Substitutions in a nanobody designed against NE1487

A tyrosine on a helix of the bacterial UPF0250 protein NE1487 lay at the heart of this binding site, surrounded by side chains from a designed nanobody. All structures and binding outcomes here were estimated computationally, and none was measured.

The target sequence: MTEESLIEYPCDFPIKIMGKSQQGFTQSVLSIVKTYAPDFDDTTLEVRSSRNGAYLSLTCTIQATSRTQLDSLYQALHDHPMVTMLL

The starting nanobody: EVQLVESGGGVVQPGGSLRLSCAASGFTISDNHMYWYRQAAGIERELIASILFTGITQYVDSVKGRFTISRDNSENTMYLQMNSLRAEDTGLYYCAKLKNLSVPPGGDPSGYAYWGQGTLVTVSS

A model of the two together, with the target as the first chain:
Amino acid sequence: MTEESLIEYPCDFPIKIMGKSQQGFTQSVLSIVKTYAPDFDDTTLEVRSSRNGAYLSLTCTIQATSRTQLDSLYQALHDHPMVTMLL
Amino acid sequence: EVQLVESGGGVVQPGGSLRLSCAASGFTISDNHMYWYRQAAGIERELIASILFTGITQYVDSVKGRFTISRDNSENTMYLQMNSLRAEDTGLYYCAKLKNLSVPPGGDPSGYAYWGQGTLVTVSS
Repeated sequence: MTEESLIEYPCDFPIKIMGKSQQGFTQSVLSIVKTYAPDFDDTTLEVRSSRNGAYLSLTCTIQATSRTQLDSLYQALHDHPMVTMLL
Repeated sequence: EVQLVESGGGVVQPGGSLRLSCAASGFTISDNHMYWYRQAAGIERELIASILFTGITQYVDSVKGRFTISRDNSENTMYLQMNSLRAEDTGLYYCAKLKNLSVPPGGDPSGYAYWGQGTLVTVSS
């Protein structure tokens, strides 16, 4: 066992959010992210679609300030019905 | 050095149960997203379950309600409890950790992971 995996705050923390390609998915995700990371810059959002266009993968890189912030953000994203998987 | 060692595989009849273990060393399992993948013969590895560093668990539809992922931080070990096993669950089961917290946009996470050697699960009557 080692102790070398601890997250040091503040840090840039990329979160990948997967969901079906449907209207409102991206806007819903951005709304949740900004609730917990109000300084998130929309222009840095990365969007990838699956090969057949059925799914979207959004990458939001936030400035993470605490474990509590990350826990709350991950839970809120996970609870959203359009989100199918968090990475 | 990061190491992952899977164990607990075996032969079981349909409807049976197995519990897989993934013993981790070289990192703290609770600080990382952790994943279970499986690979049937002639098929690409498929993600089946994950436990995020926050403790949130996620499952693909084909295993929801039958498989439960968990971890024991004091043993630095992740588990996969598999119930109601079916023939299609047969395969080589791997645990995985991403090489870093970020995954390139649009990239296949399996290409950026540390893997164990796998443990074989055979479900046959």

Numbering ran sequentially along each chain, without an antibody scheme. The tyrosine, target Y74, formed a hydrogen bond with binder H33 in CDR1. The binder's CDR2 covered the surrounding helix and reached the target's last strand, M85 to L87, while CDR3 approached target I7 and F13. Each trial altered the best binder so far, called the parent sequence.

1. The first substitution was L52E in CDR2, where the leucine had rested against target Y74 and L86. Predicted binding deteriorated sharply, and the parent sequence stayed. The variant could not be placed reliably on the target, perhaps because a charge was costly to bury between an aromatic ring and a leucine.

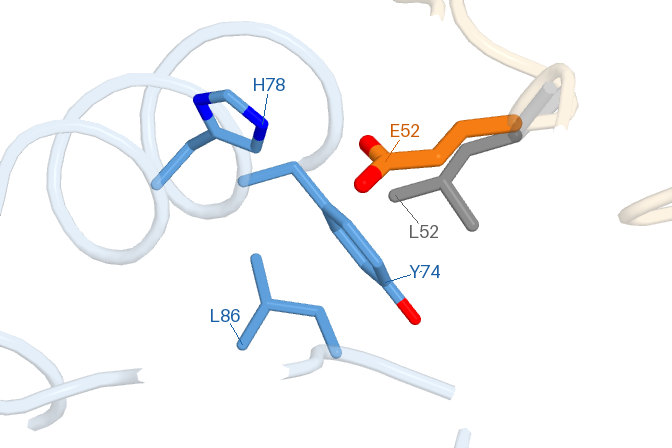
L52E near target Y74, H78 and L86, with the old side chain gray, the new one orange and target residues blue. The close-ups each come from a single predicted structure, whose polar contacts are dashed; a bond that most other predictions lack is treated as absent in the text.

2. P109V replaced a CDR3 proline that had only grazed target L87. The change seemed to help in the prediction, and it entered the parent sequence. The valine made no lasting contact with the target, so the contacts did not explain the gain.

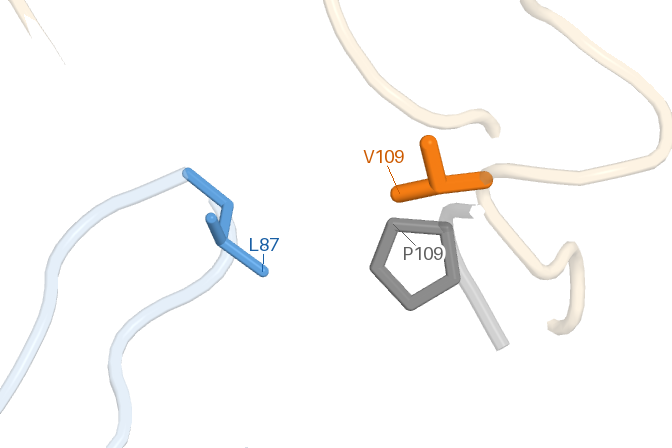
P109V, shown with target L87.

3. T54V altered a CDR2 threonine lying against target D71 and Y74. It appeared to compromise modelled binding and was dropped. Valine, similar in shape, touched both residues too, which suggested that threonine's hydroxyl suited the polar surroundings of the aspartate.

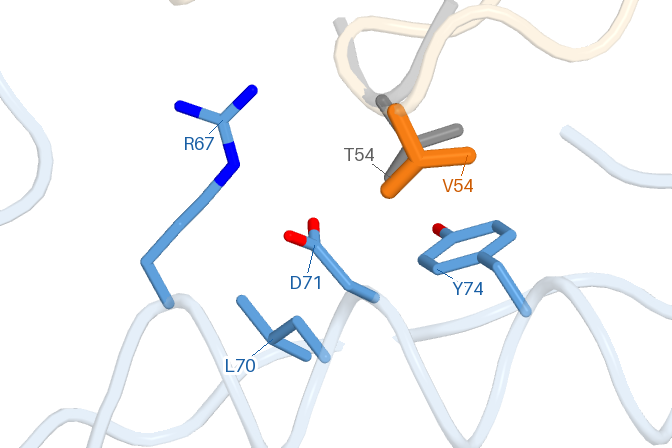
T54V beside target R67, L70, D71 and Y74.

4. Q58M replaced a CDR2 glutamine that had leaned on target M85 and L86 and hydrogen-bonded to the latter's backbone. With methionine in place, the nanobody was expected to bind far worse, and the parent sequence stood. No dependable arrangement of the complex emerged, plausibly because methionine lacked the amide that had tied the loop to the strand.

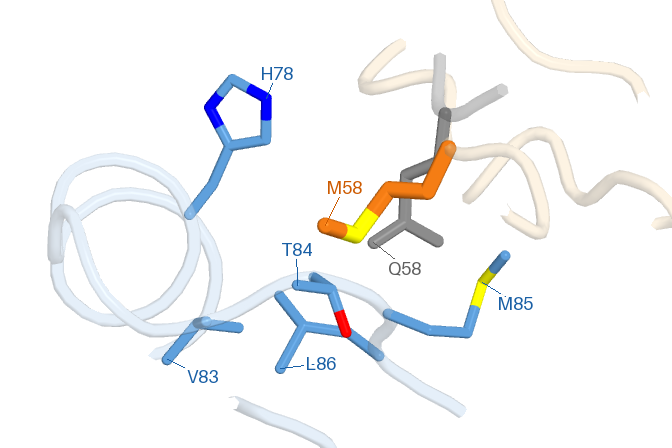
Q58M beside target H78 and V83 to L86.

5. I29L changed a CDR1 residue that had no consistent contact with the target. The variant was predicted to be about as able to bind as the parent sequence, which was retained. Leucine also stayed clear of the target, in keeping with a mild exchange outside the interface.

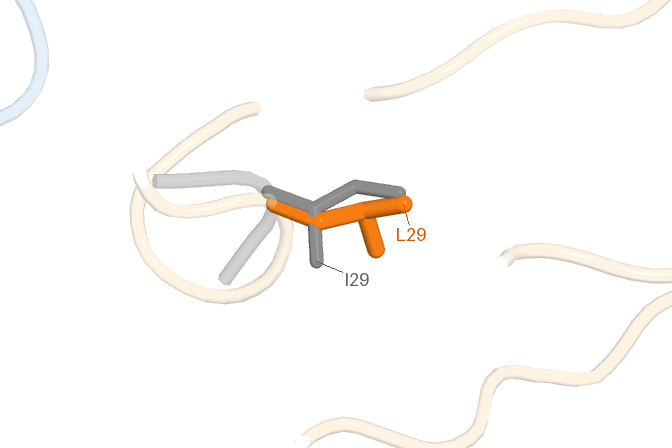
I29L, with no target residue near enough to draw.

6. T54Q put a longer polar side chain where threonine had met target D71 and Y74. Computed binding deteriorated, so threonine stayed. Glutamine kept both contacts, but neighbouring binder F53 lost its backbone hydrogen bond to target R67 and its contact with target L70. Taken with the valine result, this suggested a need for both small size and polarity.

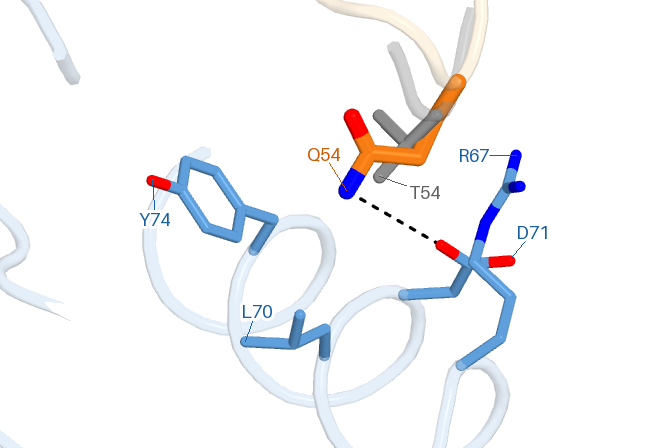
T54Q beside target R67, L70, D71 and Y74.

7. This trial combined T54V and Q58M, changing the threonine on target D71 and Y74 and the glutamine on target M85 and L86. The pair seemed to hurt predicted binding badly and was discarded. The model found no convincing fit, and apparently neither substitution made up for the polar group removed by the other.

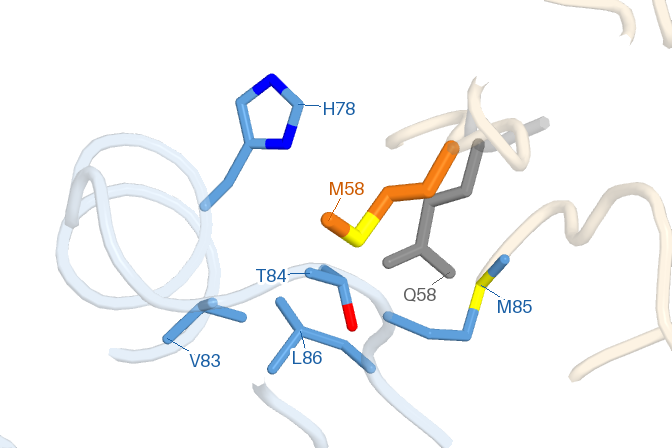
Q58M, one of the paired substitutions, near target H78, M85 and L86.

8. K99R and S102T came together in CDR3, where the lysine had brushed target E3 and the serine had rested on target P14. They appeared to boost computed binding, and both joined the parent sequence. Arginine only skimmed target E4, while threonine lay against target F13 and P14 and hydrogen-bonded to the proline's backbone. Those contacts may have helped, but the trial could not divide the credit.

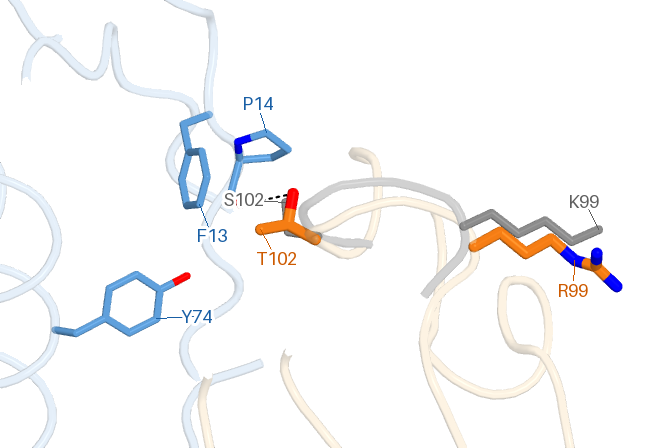
K99R and S102T, shown with target F13, P14 and Y74.

9. Q58M was tried on this updated parent sequence, whose glutamine still touched target M85 and L86 and bonded to the L86 backbone. The nanobody was expected to bind much worse, and glutamine was kept. Methionine reached target H78, M85 and L86, but the hydrogen bond was gone, as was the one from binder T102 to target P14. Added packing seemed a poor replacement for them.

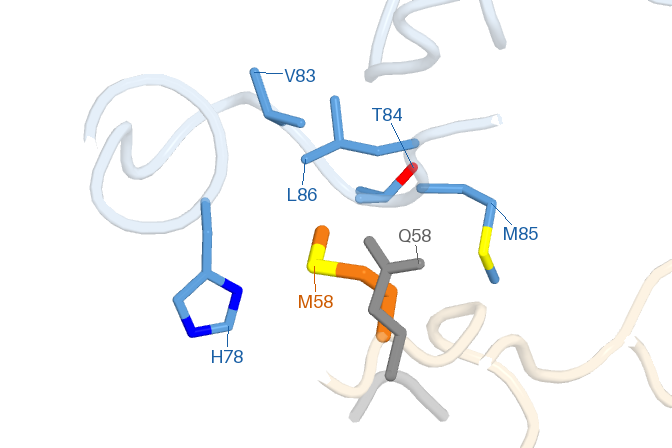
Q58M alongside target H78, M85 and L86.

10. T54V also returned, again replacing the threonine against target D71 and Y74. It was predicted to leave the nanobody far less able to bind and was set aside. Valine retained both partners, again hinting at a role for the hydroxyl, although the contacts did not explain the larger penalty.

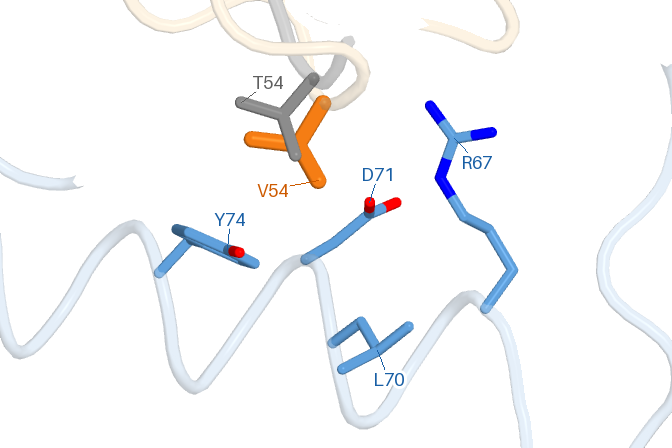
T54V among target R67, L70, D71 and Y74.

11. V103D introduced an acid into CDR3, where valine had lain against target K16. Predicted binding improved, and the substitution was carried forward. The aspartate formed no salt bridge with that lysine and merely brushed target P14. Binder R99 gained a hydrogen bond to the backbone of target L87, while binder T102 lost its packing and bond with target P14, and binder G106 lost a backbone hydrogen bond to target E46. The benefit may therefore have come indirectly, through a rearranged loop.

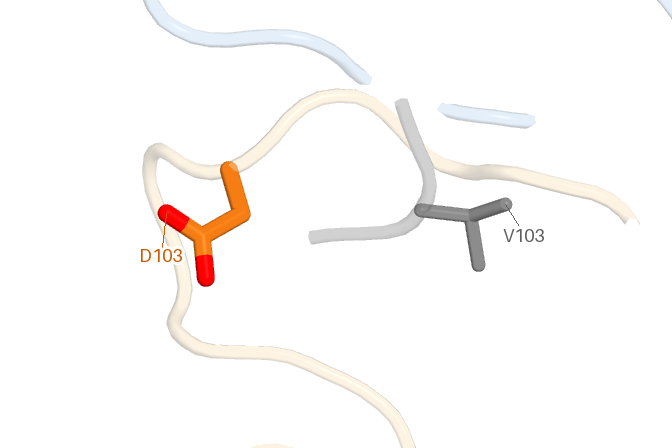
V103D, with the previous binder overlaid on the new pose and no target residue near enough to draw.

12. D31H and L52Y changed a CDR1 aspartate touching target L6 and the CDR2 leucine on target Y74 and L86. Together they seemed to hurt modelled binding greatly, and neither was kept. Both new residues retained those partners, and binder Y52 and Y35 bonded to the backbone of target L86. CDR1 gained packing on that strand, but binder Q58 lost its whole grip there. The bulkier residue at 52 may have displaced the glutamine, though its effect was not isolated.

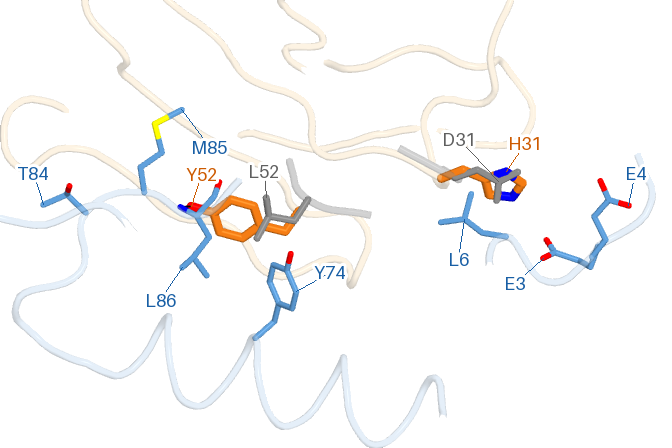
D31H and L52Y near target L6, Y74, M85 and L86.

13. Y35R and F53Y altered a CDR1 tyrosine on target L87 and a CDR2 phenylalanine nestled among target F13, R67, L70 and Y74. They appeared to compromise predicted binding severely, so the parent sequence remained. Arginine still reached target L87, but the new tyrosine held only target R67 and Y74. Its hydroxyl may have suited the hydrophobic recess poorly, or the arginine's charge may have been unwelcome beside a leucine.

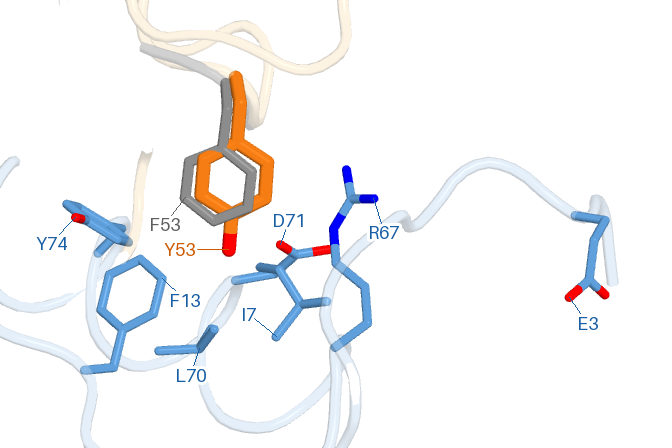
F53Y among target F13, R67, L70 and Y74.

14. R99K restored the original CDR3 lysine where arginine had bonded to the backbone of target L87. With lysine back, the nanobody was expected to bind far worse, and arginine stayed. Lysine found no stable partner, the binder shifted, and its P105 left target T59. Arginine thus seemed to matter in this background, probably for its reach and hydrogen bonding, since the charge was unchanged.

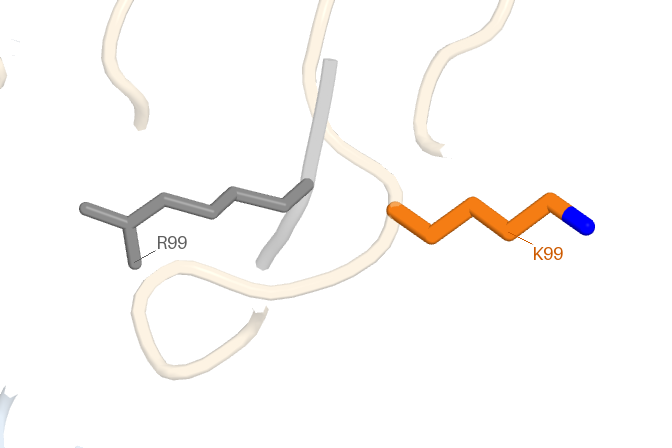
R99K, with the previous binder overlaid on the new pose and no target residue near enough to draw.

15. S50I and I56D both fell in CDR2, where the serine had skimmed target M85 and L86 and the isoleucine had covered target Y74, Q75 and H78. The variant was predicted to be much less able to bind and was rejected. The new isoleucine met target M85, while the aspartate kept only target H78. Elsewhere, binder D31 gained a salt bridge to target R67 and binder P105 reached target L87, but binder Y35 and R99 lost their hold on that leucine, and binder F53 left target F13. Stripping hydrophobic cover from the helix was a plausible cause, though crowding at position 50 could have contributed.

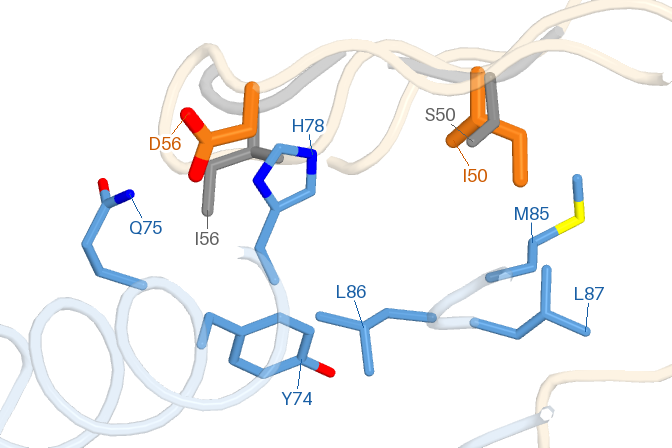
S50I and I56D near target Y74, Q75, H78 and M85 to L87.

16. Q58M once more replaced the glutamine that had touched target M85 and L86 and bonded to the L86 backbone. Computed binding deteriorated, and the parent sequence held. Methionine spread over target H78 and V83 to L86, binder S50 bonded to the L86 backbone instead, and binder L52 and P105 met target L87. However, binder T54 left target Y74, binder P105 left target T59, and binder R99 lost its hydrogen bond. Broader packing again seemed unable to replace the glutamine's anchoring.

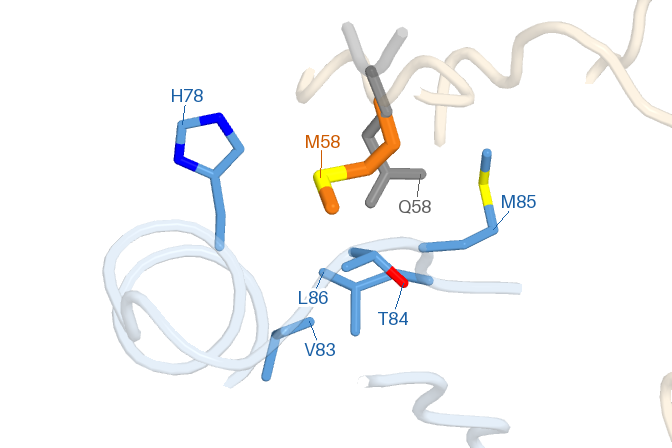
Q58M with target H78 and V83 to L86.

The best design overall carried K99R, S102T, V103D and P109V, all in CDR3. Its interface was modelled with confidence, and it was predicted to bind far better than the starting nanobody.

The final sequence: EVQLVESGGGVVQPGGSLRLSCAASGFTISDNHMYWYRQAAGIERELIASILFTGITQYVDSVKGRFTISRDNSENTMYLQMNSLRAEDTGLYYCAKLRNLTDPPGGDVSGYAYWGQGTLVTVSS

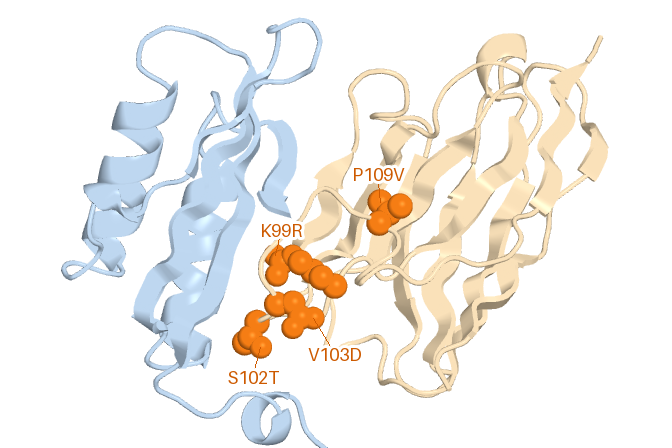
The whole final complex, with the target pale blue, the binder pale orange and side chains that differ from the start as orange spheres.

The predictions favored a binder that held the target's helix and last strand together. Around target Y74, that meant a hydrogen bond from binder H33, hydrophobic side chains at L52, F53 and I56, and a small polar one at T54. Along the strand, they favored the amide of binder Q58 and the guanidinium of binder R99, bonded to the backbones of target L86 and L87 respectively, with binder Y35 and L47 packing alongside. Binder L101, T102 and P105 covered the patch around target F13 and P14, while aspartate at binder position 103 and valine at 109 were preferred despite little direct contact.

The predictions argued against glutamate at binder position 52, valine or glutamine at 54, methionine at 58 and a return to lysine at 99. On the weaker evidence of paired substitutions, they also discouraged tyrosine at 52 or 53 and charge at 35 or 56. Above all, they favored preserving the snug fit around the target's tyrosine and the hydrogen bonds to its strand, even when a substitution offered extra contacts.